Designing a minibinder against signal peptidase I

A protein surface that mixes charged side chains with exposed hydrophobic ones poses an awkward problem. A binder can gain by covering the greasy groups, but every polar group it strips of water needs a new partner. The site considered here, a patch of strands and loops on signal peptidase I from Actinomycetes, is such a surface.

Target sequence: MSGNIYVGNAGKDAPLDSGWLLGHFKAADDPRHTDAVEVKWGIHPQGDERLEWVRGDERTALLVLVSGRFRMEFPERSVLLEKQGDYVVWGPGVDHSWFAEEESVLVTVRWPSVSGYAVARE

Starting binder, a helical protein of 64 residues: REVDRTPAEQERMAELTSRRLALAAELKRRGQGGRLAELRREFYEAKDTESVEAVEALIERFAR

Predicted complex (target, then binder):
Amino acid sequence: MSGNIYVGNAGKDAPLDSGWLLGHFKAADDPRHTDAVEVKWGIHPQGDERLEWVRGDERTALLVLVSGRFRMEFPERSVLLEKQGDYVVWGPGVDHSWFAEEESVLVTVRWPSVSGYAVARE
Amino acid sequence: REVDRTPAEQERMAELTSRRLALAAELKRRGQGGRLAELRREFYEAKDTESVEAVEALIERFAR
Repeated sequence: MSGNIYVGNAGKDAPLDSGWLLGHFKAADDPRHTDAVEVKWGIHPQGDERLEWVRGDERTALLVLVSGRFRMEFPERSVLLEKQGDYVVWGPGVDHSWFAEEESVLVTVRWPSVSGYAVARE
Repeated sequence: REVDRTPAEQERMAELTSRRLALAAELKRRGQGGRLAELRREFYEAKDTESVEAVEALIERFAR
């Protein structure tokens, strides 16, 4: 009867679900199921790089550096996150990619979390 | 140290960044990781401090 509370560890849980901690894609009866927001714990080995643009959509995203040294690429600028708590926010329509200059751990928050978006590889 | 850029130059830089990503993917497919690493380093060193023309020349050199 205690289905309203989930207690976990992102480092342990995220590898089991491709980085995802909560969002619309969790089981309907899971406390981590929600349409309001999706959250990813990203673990990137040194040198990990997205070599294609992630195409912008109608969502807004926040990416926060937990540890490491991580570069976000946008078509018109580069943003280096190099201290714990450095973050970047981008709004609808903004294409992006990334490069992990060191092993890095990120939290990505994106909203809303609804089916129909084709951004699976972020 | 950073270069001031007009809106047209900013748009050109966005195109050059797209070309860098495509070139990086091609170098990876060819197994040329050393050139990929050099391209990345030189691009990031130049992106905010060099002219658009210098960045384009850099991209073209790695494309040859």

All structures and binding outcomes below are computer predictions, and none has been measured. Each design makes one replacement in the template, meaning the best binder so far, and is compared with it. The first template is the starting binder, which the model cannot place on the target with confidence.

Design 1. Would you expect Q10A to loosen the binder's hold on the target? Prediction: yes, it loosens. The replacement trims a polar side chain in binder helix 1 to a methyl group. Neither version has a reliable pose, so no contact accounts for the difference. The template keeps Q10.

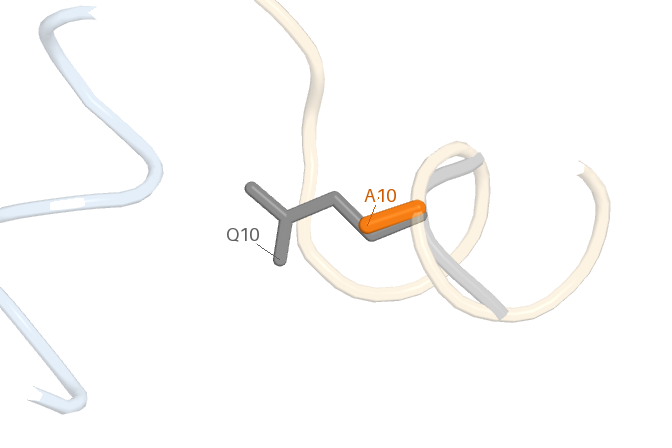
Q10A, with the old binder laid onto the new pose and the old side chain gray, the new one orange; target residues, blue in these close-ups, are too distant to appear. Dashes in these pictures mark polar contacts in a single prediction; a bond that most other predictions lack is treated as absent in the text.

Design 2. Does the T17F variant lose affinity for the target in the model? Prediction: yes, affinity is lost. A small hydroxyl-bearing residue in helix 1 becomes a large aromatic one. The binder still finds no dependable placement, which leaves the cause open, and T17 stays.

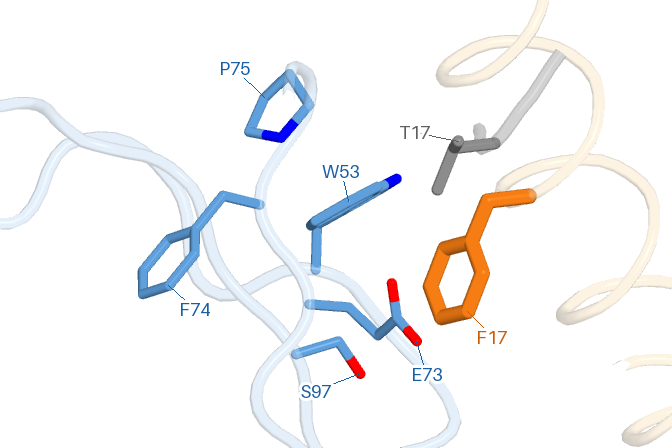
T17F with target residues W53, E73, F74, P75 and S97.

Design 3. Were the binder to carry L21K, how would it fare against the template? Prediction: likely worse. Lysine puts a positive charge where helix 1 had a branched hydrocarbon. With both poses uncertain, the loss cannot be traced to a particular contact. The template retains L21.

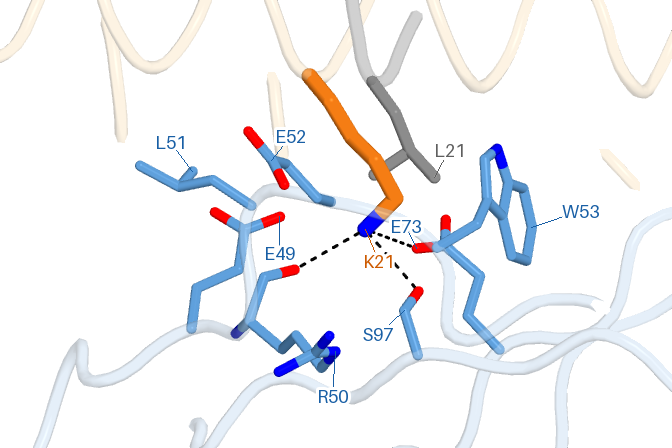
L21K with target residues E49, R50, L51, E52, W53, E73 and S97.

Design 4. Should we expect A24T to weaken the binder's grip? Prediction: yes, it weakens. Threonine adds bulk to helix 1 and suits a helix less well than alanine. That may matter, but there is no trustworthy interface to inspect before or after. A24 remains.

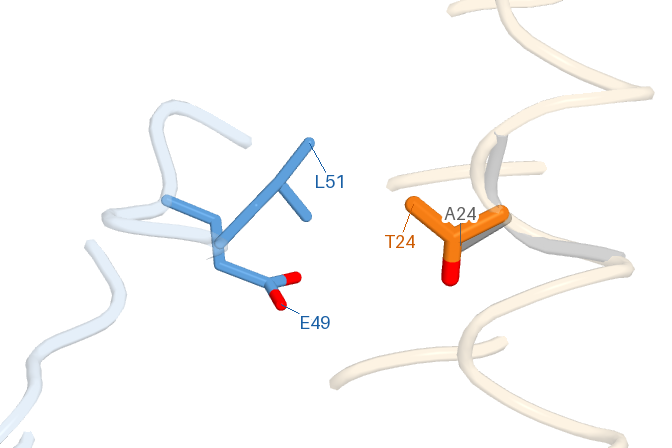
A24T, with the old binder laid onto the new pose, near target E49 and L51.

Design 5. Is the Y44E variant predicted to lose affinity? Prediction: yes, affinity falls. An aromatic ring in binder helix 2 gives way to a negative charge. The placement is unresolved with either residue, so contacts offer no explanation. Y44 is kept.

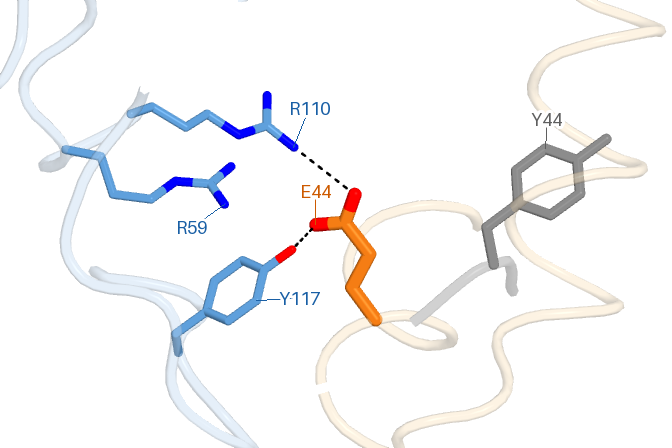
Y44E, with the old binder laid onto the new pose, near target R59, R110 and Y117.

Design 6. How would a binder with L21V compare with the template? Prediction: likely worse. Valine keeps this helix 1 position hydrophobic, but it is shorter and branches closer to the backbone. Again neither pose is reliable enough to show why. The starting binder remains the template.

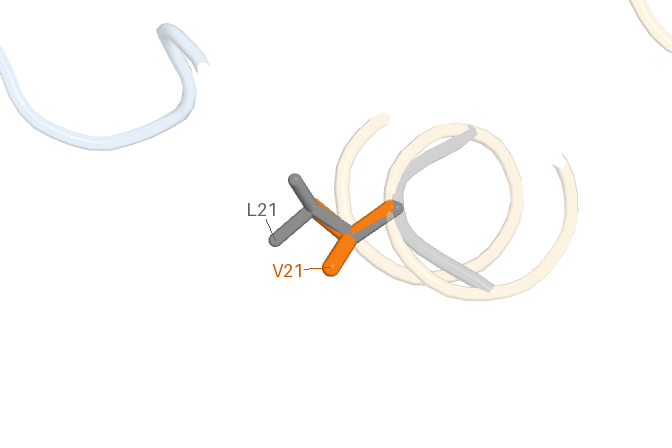
L21V, with the old binder laid onto the new pose and no target residue near enough to draw.

Design 7. Would you expect M13I to loosen the hold on the target? Prediction: no, it tightens it. The binder now adopts a confident pose, in which I13 of helix 1 rests against E76 in a target loop. Isoleucine is less flexible than methionine and may offer a firmer surface to the hydrocarbon part of that glutamate. This design becomes the template.

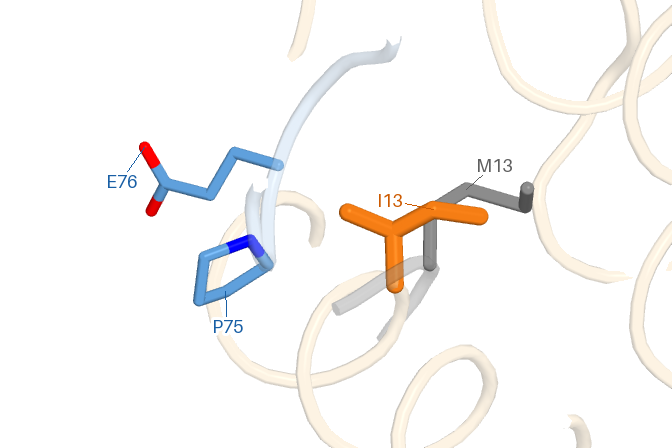
M13I with target residues P75 and E76.

Design 8. Does the F43S variant give up affinity in the model? Prediction: yes, a great deal. In the template, F43 of helix 2 only grazes target E73, yet with serine the pose becomes uncertain. So faint a contact hardly explains the loss; the ring may instead support the binder's own fold. F43 stays.

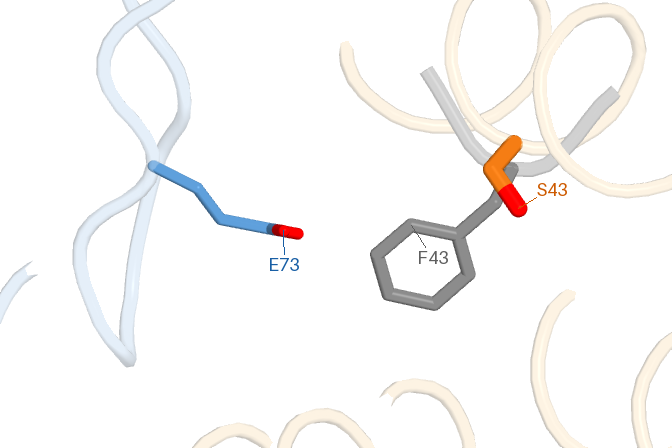
F43S, with the variant laid onto the earlier design's pose, beside target E73.

Design 9. If the binder carried S18I, how would it fare against the template? Prediction: likely far worse. S18 in helix 1 forms a hydrogen bond with target W53, whereas the isoleucine variant has no dependable pose. Isoleucine lacks the hydroxyl and takes up more room, and either change could be responsible. The template keeps S18.

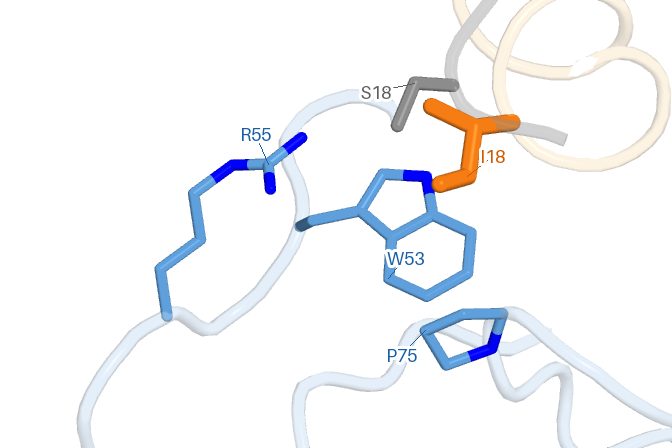
S18I with target residues W53, R55 and P75.

Design 10. Would you expect Q10A to loosen the hold of the present template, which carries I13? Prediction: no, it tightens it. Glutamine and alanine both lie against target E76, so a methyl group appears sufficient there, and alanine may also steady helix 1. The same replacement hurt in design 1, which shows that its effect depends on the rest of the binder. A10 joins I13 in the template.

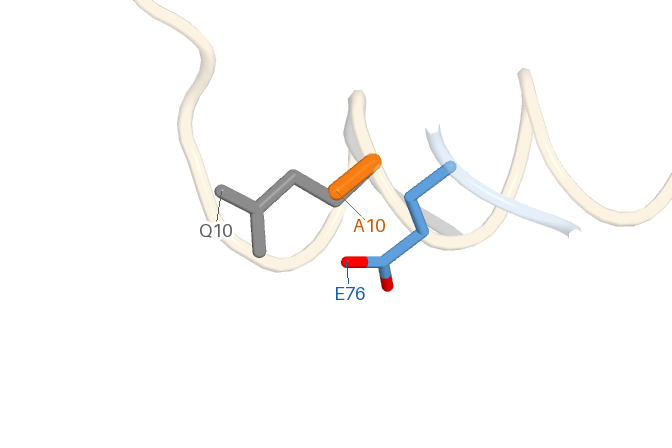
Q10A with target residue E76.

Design 11. Is affinity predicted to drop in the L21Y variant? Prediction: yes, it drops sharply. Binder L21 nestles against target L51 and W53, and with tyrosine the model can no longer place the binder reliably. Since lysine and valine also did worse, though in a binder without a settled pose, this spot seems to favor leucine's particular shape as well as its hydrophobicity. L21 is retained.

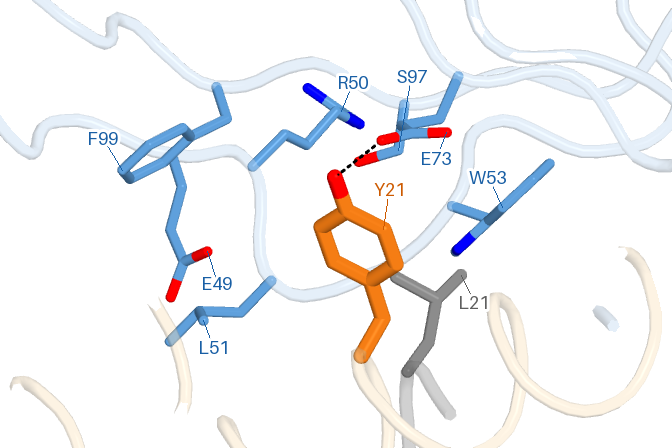
L21Y with target residues E49, R50, L51, W53, E73, S97 and F99.

Design 12. Were the binder to carry D48E, how would it compare with the template? Prediction: likely worse. D48, in a binder loop, lies against target R77 and hydrogen bonds to both the backbone and side chain of S78. Glutamate loses these contacts and merely brushes target R71, while binder K28 also parts from target L51. The charge is unchanged, so the extra methylene probably puts the carboxylate out of position. D48 stays.

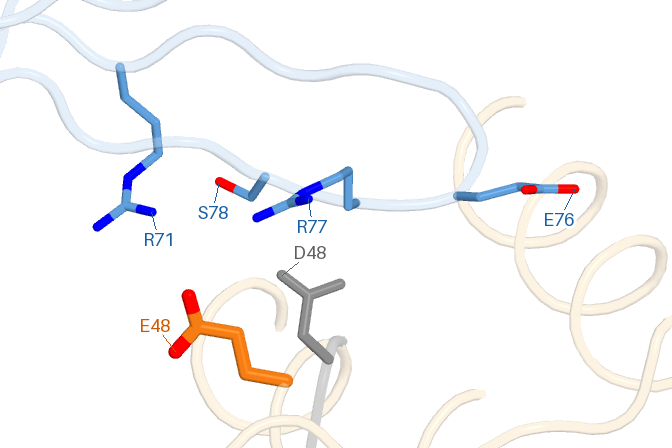
D48E with target residues R71, E76, R77 and S78.

Design 13. Should we expect T17S to weaken the binder's grip? Prediction: no, it tightens it greatly. Both residues touch target W53 and hydrogen bond to the backbone of P75, but serine packs against P75 where threonine met E73. In helix 2, binder Y44 gains a hydrogen bond to target E73 and packing against E73 and S78, while binder K47 gives up its hydrogen bond to the P75 backbone and its contact with E76. Removing a methyl group plausibly lets the helices settle into a better fit, and a need for little bulk here would also agree with the T17F result. S17 enters the template.

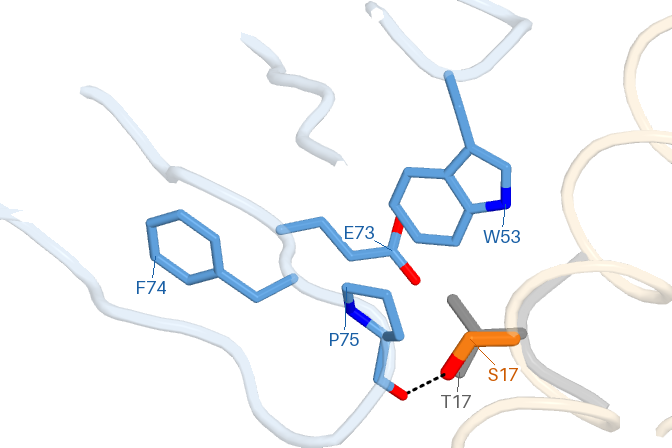
T17S with target residues W53, E73, F74 and P75.

Design 14. Does the E11Y variant lose affinity in the model? Prediction: yes, much of it is lost. E11 in helix 1 has no persistent contact with the target, yet tyrosine leaves the binder without a reliable pose. The contacts do not explain this result. E11 is kept.

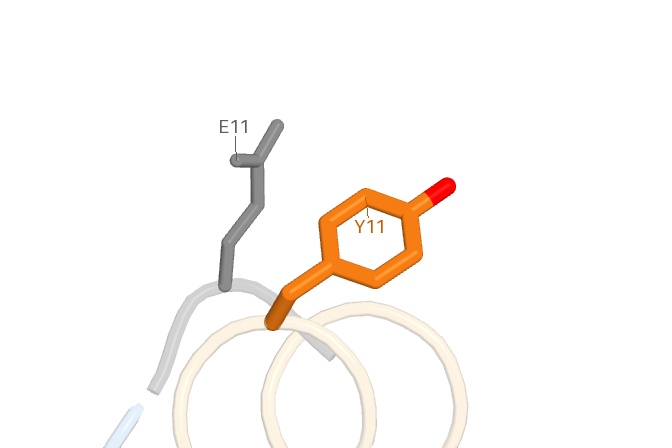
E11Y, with the variant laid onto the earlier design's pose and no target residue close enough to show.

Design 15. How would a binder with A24V fare against the template? Prediction: likely far worse. A24 in helix 1 just reaches target L51, and with valine the placement becomes uncertain. Valine and the threonine tried earlier both branch next to the backbone, so they may crowd this spot or unsettle the helix. A24 remains.

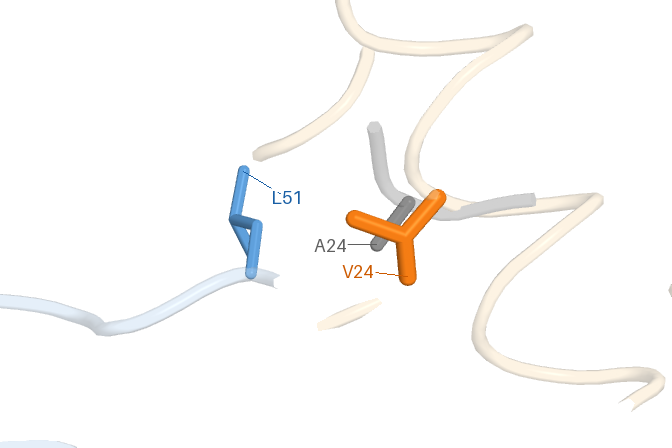
A24V, with the variant laid onto the earlier design's pose, beside target L51.

Design 16. Would you expect A10L to loosen the hold on the target? Prediction: yes, it loosens greatly. Binder A10 sits against target E76, while the leucine variant has no convincing pose. Glutamine could occupy this spot, so size alone is an unlikely cause; a bulky, branched hydrocarbon may be a poor neighbor for the charged glutamate. The template keeps A10.

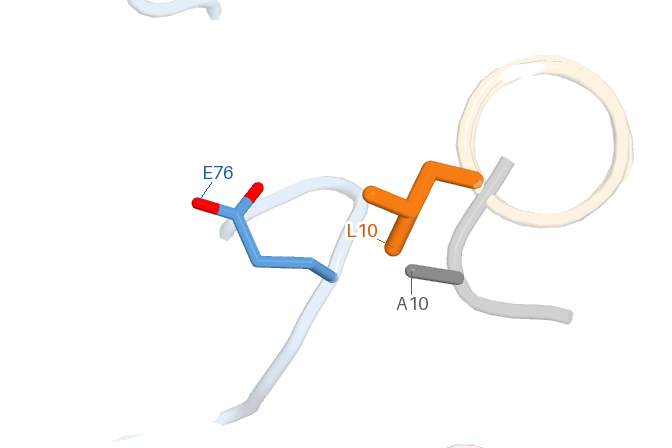
A10L with target residue E76.

The best binder overall is design 13, which carries Q10A, M13I and T17S. It is predicted to bind far better than the starting binder, and its interface is modelled with confidence.

Final sequence: REVDRTPAEAERIAELSSRRLALAAELKRRGQGGRLAELRREFYEAKDTESVEAVEALIERFAR

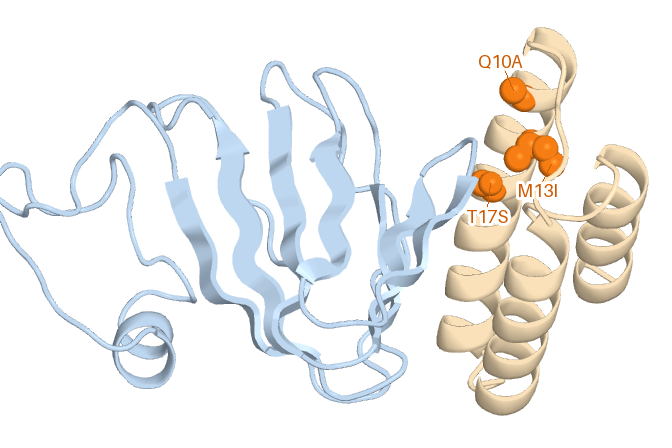
The final complex, with the target pale blue, the binder pale orange and the side chains that differ from the start as orange spheres.

What does this target want from a binder? Along helix 1, the predictions favor compact side chains against the loop holding target P75 and E76: alanine at binder position 10, isoleucine at 13 and serine at 17, with A14 contacting P75 through packing and a backbone hydrogen bond. Target W53 is best met by the small hydroxyl of S18 and by L21, which also covers L51 and E52. Beside L51, alanine is preferred at position 24.

Farther along the binder, the predictions favor tyrosine at 44, lying over target R71, E73 and S78, and the short carboxylate of D48 at S78. Salt bridges complete the modelled interface: binder E2 with target R77, R20 with E49 and E73, R40 with E49, and K47 with E73. Binder R40 and K28 also lean on target F99 and L51, respectively. These charged positions are not varied here, so their individual worth is unknown.

The predictions argue against larger side chains at binder positions 17, 18 and 24, leucine at 10, lysine, valine or tyrosine at 21, and glutamate at 44 or 48. They also favor keeping F43 and E11, even though these residues have little or no contact with the target.